The target is a PIN domain-containing protein from Betaproteobacteria.

Target sequence: MRTPATALPTVILDTNAVLDWLVFRNPEFKPIAAAIVGGDLRWIATPWMREELDQVLTRGHLDAWLHDRADIDAHWSQHCTMQQAPAPAGPPGRLRCSDPDDQPFIDLARAAGARWLISRDRAVLKLARRLREHGVAVIPPGAWRPLVEAG

Starting minibinder, the first reference: DYYYYDDDYEDYYYFYYYYEDFIDSLSDDEVDDFLDYLKALAKKIKELEKKGKDPKKLQTLVSILASKAVKRLRRRQ

Co-folded model of the target and the binder:
Amino acid sequence: MRTPATALPTVILDTNAVLDWLVFRNPEFKPIAAAIVGGDLRWIATPWMREELDQVLTRGHLDAWLHDRADIDAHWSQHCTMQQAPAPAGPPGRLRCSDPDDQPFIDLARAAGARWLISRDRAVLKLARRLREHGVAVIPPGAWRPLVEAG
Amino acid sequence: DYYYYDDDYEDYYYFYYYYEDFIDSLSDDEVDDFLDYLKALAKKIKELEKKGKDPKKLQTLVSILASKAVKRLRRRQ
């Protein structure tokens, strides 16, 4: 029995995590992908995050892996819940990321109460303890485990 | 020095840390050359799959390295 949709845990994927899933087809991403596609995780993103993915895909560096752009678009439209970027709650303080390009993922995770932020980036992983104080687990794709609840 | 979610994954996070250092040590021209090398490995992975092999470890490594190389190229002036 699945928990009602309003209690569904939320996940945020950084740009490289999306590439791992939909471009590189990294096998380590399979458990997270199955959970998103199966409706056990709510994947959220902002328009800025989609735009960043589009810019990366357009540059041509990924031509060896990028076989079907329409498939990527379909996965996003079918499985991602798009939201507006959160209004600033104030300075990031202890949640400031040394890589400013990663800050929007951290800000959304904090504002939306995401359960997971999936990232391999060192700058994001260094904030893992601080984000956990806000209820957000920062982990790389290979470390994610399905929820074991109500058991 | 780093601390993050500890569920016996410290060596795992350390592994990712080393690959980022490797990419960061490359010059801009070397990153371009390395990405070309990774494209050749991606082709080899497809060849191995056609032969019924299962090169999951190589595919994972190439994915990690390509992802970090692409991020490095995004920061280049």

All structures and changes in binding described here are computed, not measured.

## Mutant 1: Y16H + S67T

In the binder's first helix, Y16 hydrogen-bonds to target E28 and R120 and touches P140. In its third, S67 hydrogen-bonds to target N16 and touches F24. How would you rate this pair for predicted binding?

Result: Harmful, most likely. H16 keeps only a hydrogen bond to R120's backbone, T67 merely touches N16, and the binder shifts. Either change could be responsible.

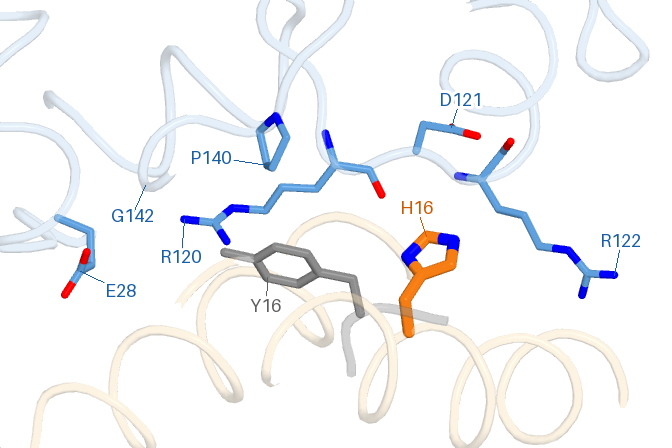
Y16H near target E28, R120 and P140, with the old side chain gray, the new one orange and target residues blue. The close-ups each come from a single predicted structure, whose polar contacts are dashed; the text follows the consensus of the predictions, so the two can differ.

## Mutant 2: Y9D + G52K

Binder loop residue Y9 touches target A143 and hydrogen-bonds to R145. G52, in another loop, has no steady contact. Do these changes reduce predicted affinity?

Result: Yes, greatly. No reliable pose emerges, so contacts cannot explain the loss. One possibility is that lysine disturbs a turn that needs glycine's flexibility.

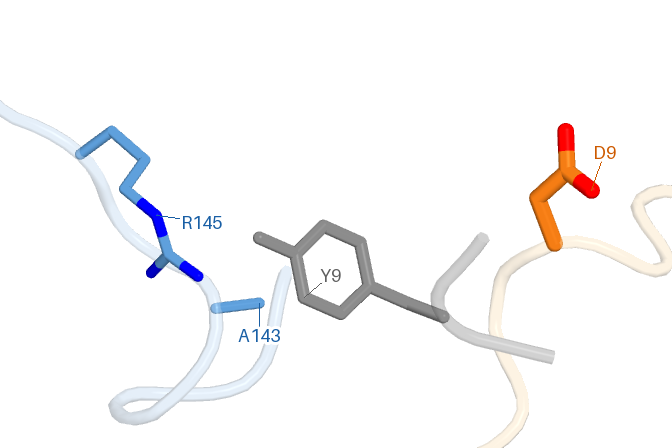
Y9D overlaid on the earlier pose, beside target A143 and R145.

## Mutant 3: Y16W + S63Y

Binder Y16 contacts target E28, R120 and P140, while S63, in helix 3, lies against target F24 and N26. Which way, if any, does predicted binding move?

Result: Downward. W16 contacts R120 and R122 but loses E28 and P140, while Y63 keeps serine's partners. The binder shifts, perhaps to accommodate the added bulk.

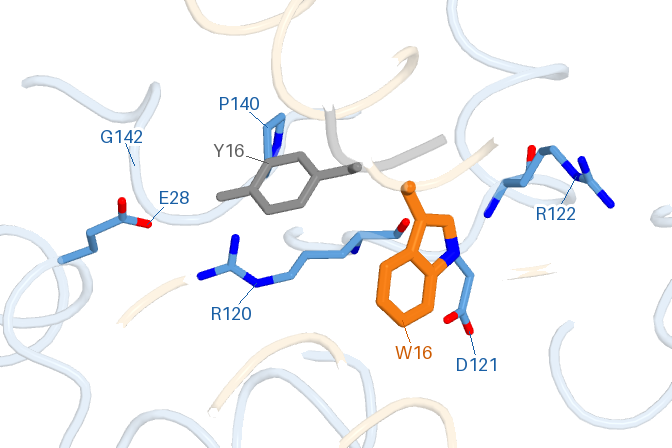
Y16W near target E28, R120, R122 and P140.

## Mutant 4: E20R + A66V

Binder E20, in helix 1, forms a salt bridge and hydrogen bond with target R122. A66, in helix 3, nestles against target F24 and W65. True or false: mutant and reference are predicted to bind about equally?

Result: False; the mutant is predicted to bind worse and has no dependable pose. Charge repulsion from R122 or crowding by valine could explain it.

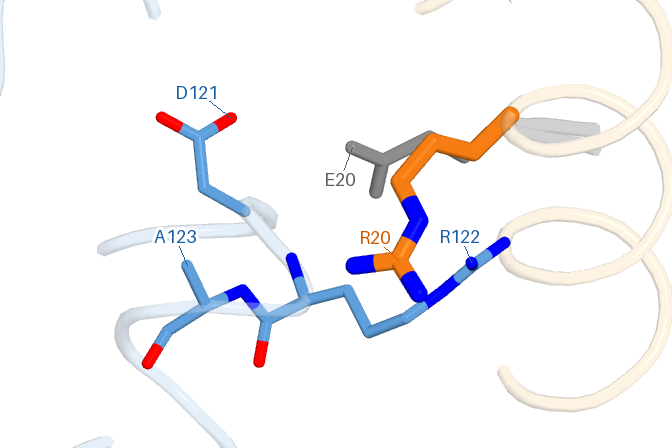
E20R overlaid on the earlier pose, beside target D121 and R122.

## Mutant 5: Y17F

Binder Y17, in helix 1, rests on target R122 and hydrogen-bonds to it through its own backbone. How would you rate removing the hydroxyl?

Result: Beneficial for predicted binding. F17 keeps both contacts and adds target L125, which probably suits a wholly nonpolar ring. This mutant becomes the reference.

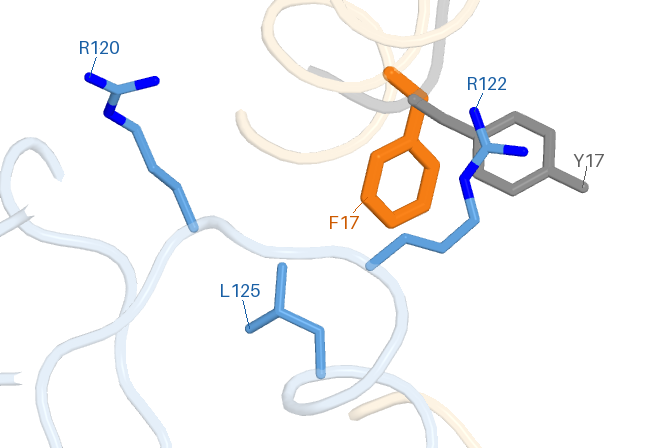
Y17F beside target R122 and L125.

## Mutant 6: T60I + R75K

In binder helix 3, T60 hydrogen-bonds to target N26 and touches E28, while R75 forms a salt bridge with target D99. Does this pair reduce predicted affinity?

Result: No, it raises it. I60 trades the hydrogen bond for nonpolar contact with P27, and K75 pairs with both D99 and D101. Either may help, and both join the reference.

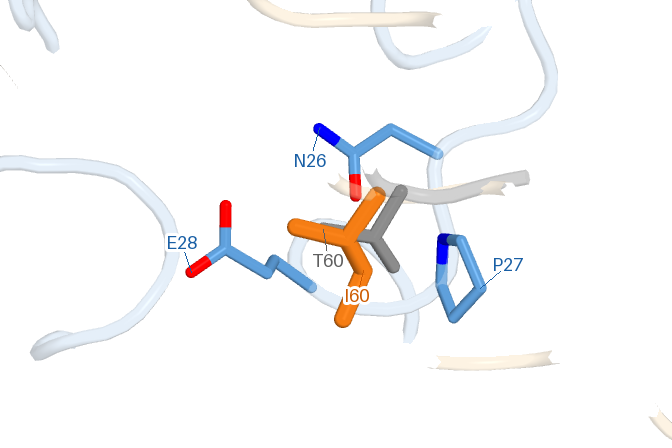
T60I beside target N26, P27 and E28.

## Mutant 7: Y2Q

Near the binder's N-terminus, Y2 hydrogen-bonds through its backbone to target R129. In which direction, if any, does glutamine move predicted binding?

Result: No appreciable change, so the reference stays. Q2 only grazes target R130, suggesting that the original contact contributes little.

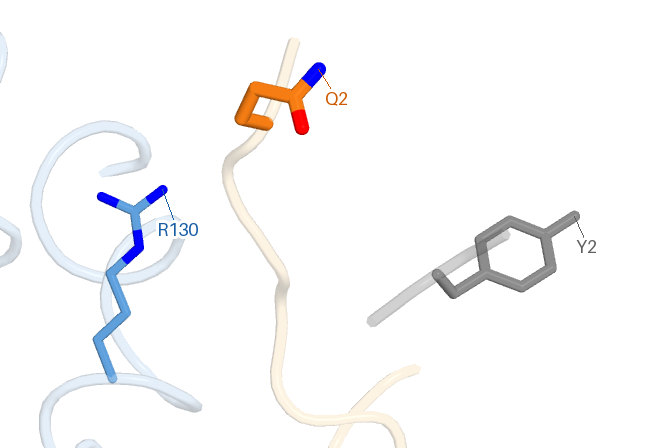
Y2Q near target R130, with the old binder overlaid on the new pose.

## Mutant 8: Y4F + Y16L

Binder loop residue Y4 brushes target R129. Y16 hydrogen-bonds to target E28 and lies against R120 and P140. True or false: predicted binding stays about the same?

Result: True, and neither change is kept. F4 has no steady contact, while L16 retains R120 and P140. The hydrogen bond to E28 appears dispensable.

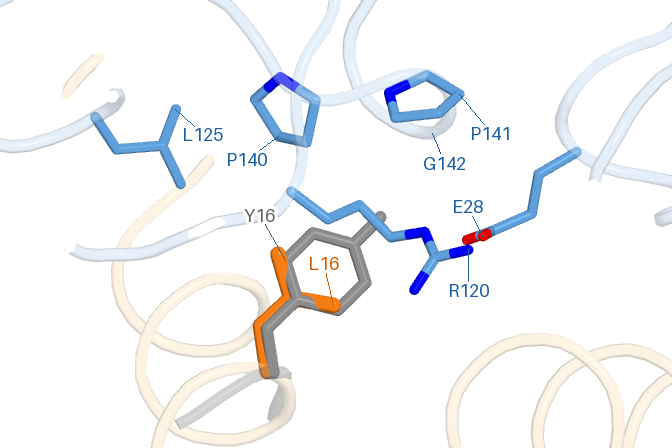
Y16L near target E28, R120 and P140.

## Mutant 9: L73H

Late in binder helix 3, L73 leans on target H61. How would you rate histidine here?

Result: Very harmful to predicted binding. H73 still touches H61, though binder L35 loses target W65 and Y16 loses its hydrogen bond to E28. The contacts hardly explain so large a drop, but a polar ring may fit poorly where leucine sat.

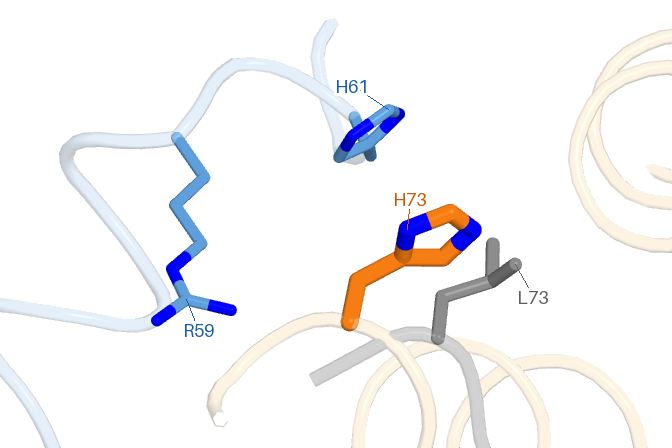
L73H beside target R59 and H61.

## Mutant 10: E47K + K56D

Binder E47, in helix 2, has no steady target contact. K56, in helix 3, touches target P27. Does reversing both charges reduce predicted affinity?

Result: No, it leaves it about as is, and the reference stays. K47 remains free and D56 still touches P27. Neither has a salt bridge to the target, which may explain the tolerance.

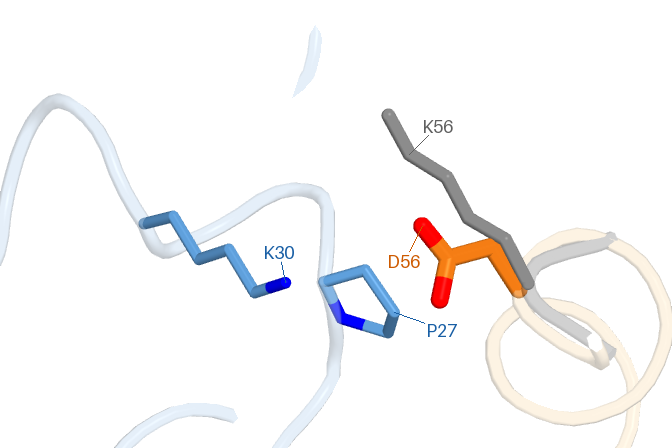
K56D near target P27 and K30.

## Mutant 11: Y5F + Y16Q

Binder loop residue Y5 hydrogen-bonds through its backbone to target R129, while Y16 contacts target E28, R120 and P140. Which way, if any, does predicted binding go?

Result: Neither way, so the reference stands. F5 rests on target K126. Q16 hydrogen-bonds to R120 and touches L125 and P140. Position 16 apparently needs no ring.

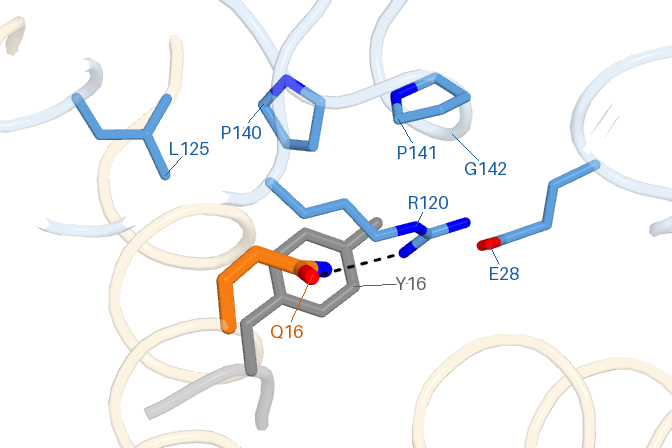
Y16Q near target R120, L125 and P140.

## Mutant 12: Y5F + K71I

Binder Y5 has its backbone bond to target R129. K71, in helix 3, forms salt bridges with target D99, D102 and D121. True or false: the mutant roughly matches the reference in predicted binding?

Result: True, and it is not carried forward. F5 skims target L125, while I71 settles against target T15, N16 and L19. This new packing may offset the lost salt bridges.

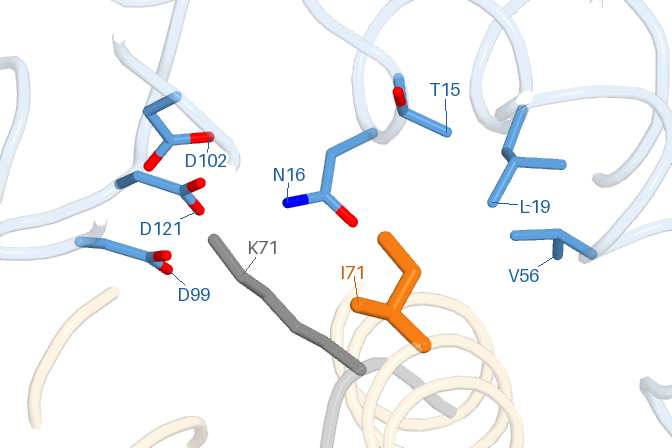
K71I among target T15, N16, L19, D99, D102 and D121.

## Mutant 13: Y16L + S67G

Binder Y16 contacts target E28, R120 and P140. S67 hydrogen-bonds to target N16 and touches F24. How would you rate this pair?

Result: Beneficial in the prediction, and both changes enter the reference. L16 keeps R120 and P140, G67 makes only faint contacts, and binder S63 gains a backbone hydrogen bond to R120. Since Y16L was neutral alongside Y4F, glycine may be what helps, perhaps letting helix 3 sit closer, but it is never tested alone.

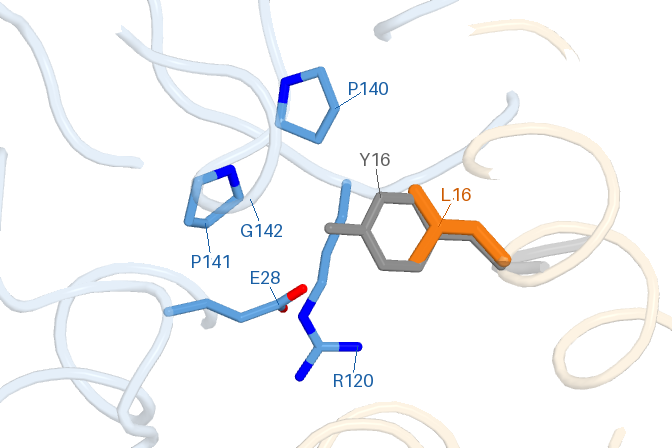
Y16L beside target E28, R120 and P140.

## Mutant 14: Y4F + K56D

Binder Y4 now grazes target A128, and K56 touches target P27. Do these changes lower predicted affinity?

Result: No, it is essentially unchanged, as is the reference. F4 has no steady partner and D56 keeps P27. Both side chains seem peripheral, and even the loss of binder E20's salt bridge to target R122 is tolerated.

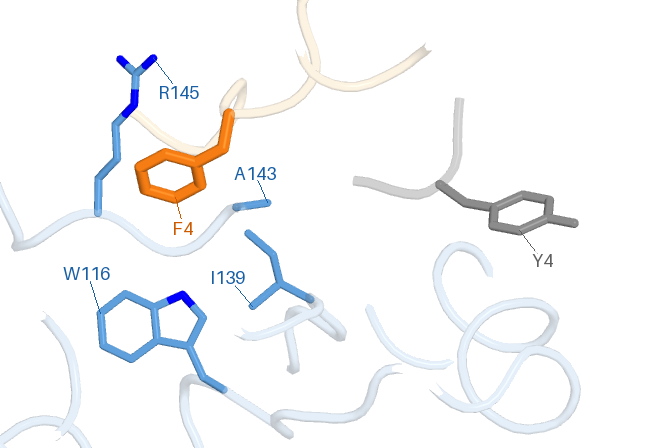
Y4F with target I139, A143 and R145, the old binder overlaid on the new pose.

## Mutant 15: L35F

In binder helix 2, L35 sits against target H61 and W65. In which direction, if any, does phenylalanine move predicted binding?

Result: Downward. F35 keeps H61 but loses W65, and binder S63 loses its bond to target R120. The rigid ring probably fits this spot less well than leucine.

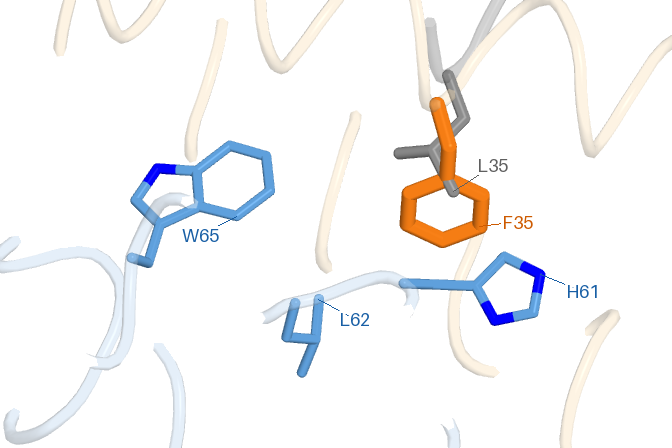
L35F beside target H61, L62 and W65.

## Mutant 16: Y4F + L35F

Binder Y4 brushes target A128, and L35 contacts target H61 and W65. True or false: predicted binding about equals the reference's?

Result: False; it is worse. F4 has no steady contact, F35 again loses W65, and helix 3 loses several hydrogen bonds to the target. L35F is the likely cause, given its effect alone.

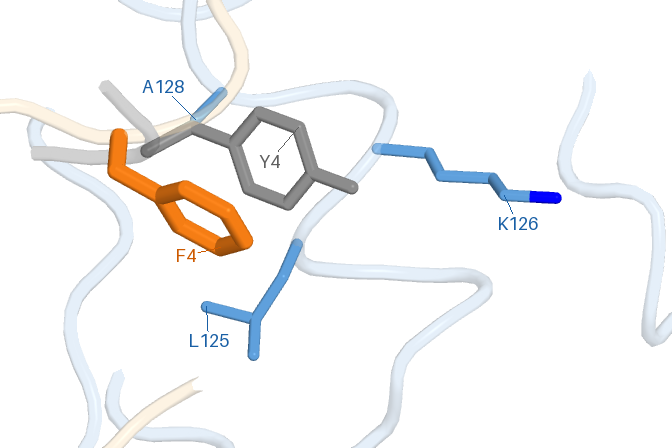
Y4F near target L125, K126 and A128.

## Mutant 17: Y9D + K56D

Binder Y9 rests on target A143, and K56 on target P27. How would you rate aspartate at both positions?

Result: Neutral for predicted binding, so the reference holds. D9 only skims A143, and D56 keeps P27. This points toward G52K as the trouble in mutant 2, although the reference has since changed.

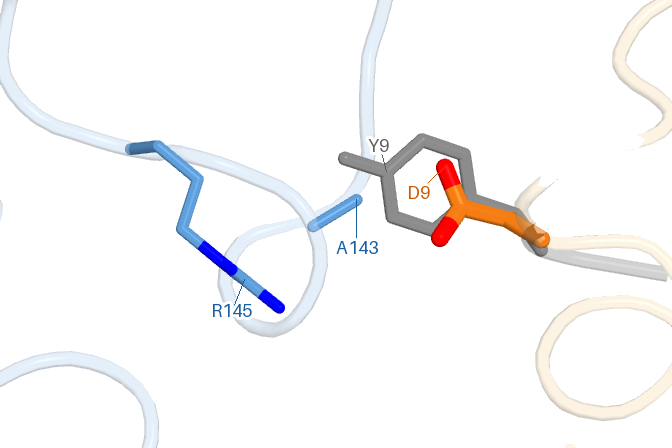
Y9D beside target A143 and R145.

## Mutant 18: D1N + Y4F

Binder D1 and Y4 lightly touch target R129 and A128, respectively. Does this pair reduce predicted affinity?

Result: No, it stays about level, and neither change is kept. N1 has no steady contact and F4 grazes R129. The tip of the chain probably adds little.

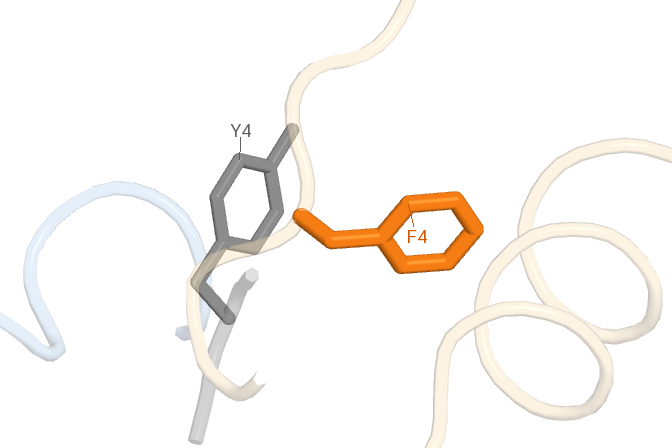
Y4F, with the old binder overlaid on the new pose and no target residue close enough to draw.

## Mutant 19: Y4F + Y9D

Binder Y4 grazes target A128, while Y9 lies against target A143. Which way, if any, does predicted binding move?

Result: No directional change, and the reference stays. F4 has no steady contact and D9 hardly reaches A143, again suggesting that this loop tolerates substitution.

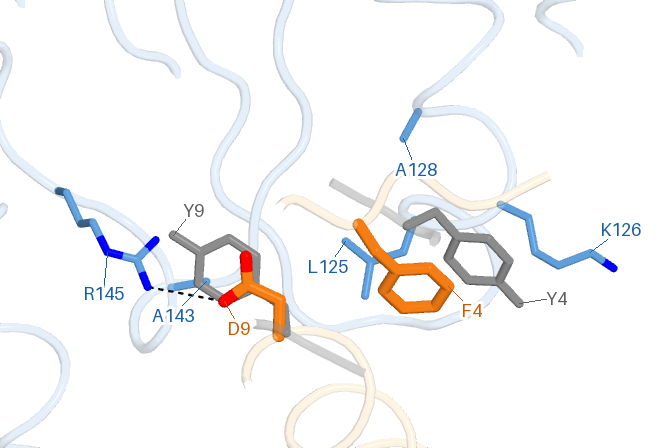
Y4F and Y9D near target L125, A128, A143 and R145.

## What the predictions favor

The best design is mutant 13, which carries Y16L + Y17F + T60I + S67G + R75K and is predicted to bind far better than the start.

Final sequence: DYYYYDDDYEDYYYFLFYYEDFIDSLSDDEVDDFLDYLKALAKKIKELEKKGKDPKKLQILVSILAGKAVKRLRKRQ

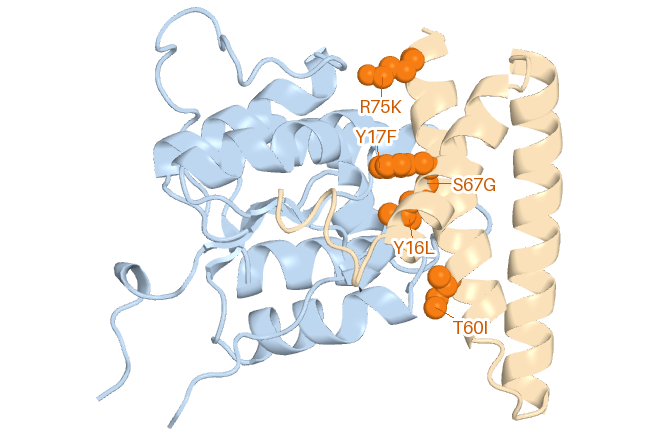
The final complex, with the target pale blue, the binder pale orange and side chains that differ from the start as orange spheres.

On binder helix 1, the predictions favor phenylalanine at 17, against target R122 and L125, and a moderate-sized side chain such as leucine at 16, against target R120 and P140. Binder Y12 and Y13 also cover P140, and E20 and D21 complement R122's charge, although only E20 among these was varied.

Leucines at binder 35 and 73 suit the target's H61 and W65 patch. Along helix 3, the favored combination has isoleucine at 60 against target P27, small residues at 63, 66 and 67 near target F24, and lysine at 75 facing target D99 and D101. Position 71 accepts lysine or isoleucine, while the binder's N-terminal residues and positions 47 and 56 appear forgiving.

The clearest changes to avoid are L73H and L35F. Y16H + S67T, Y16W + S63Y, E20R + A66V and Y9D + G52K are also disfavored, but only as pairs, with G52K the likelier culprit in the last.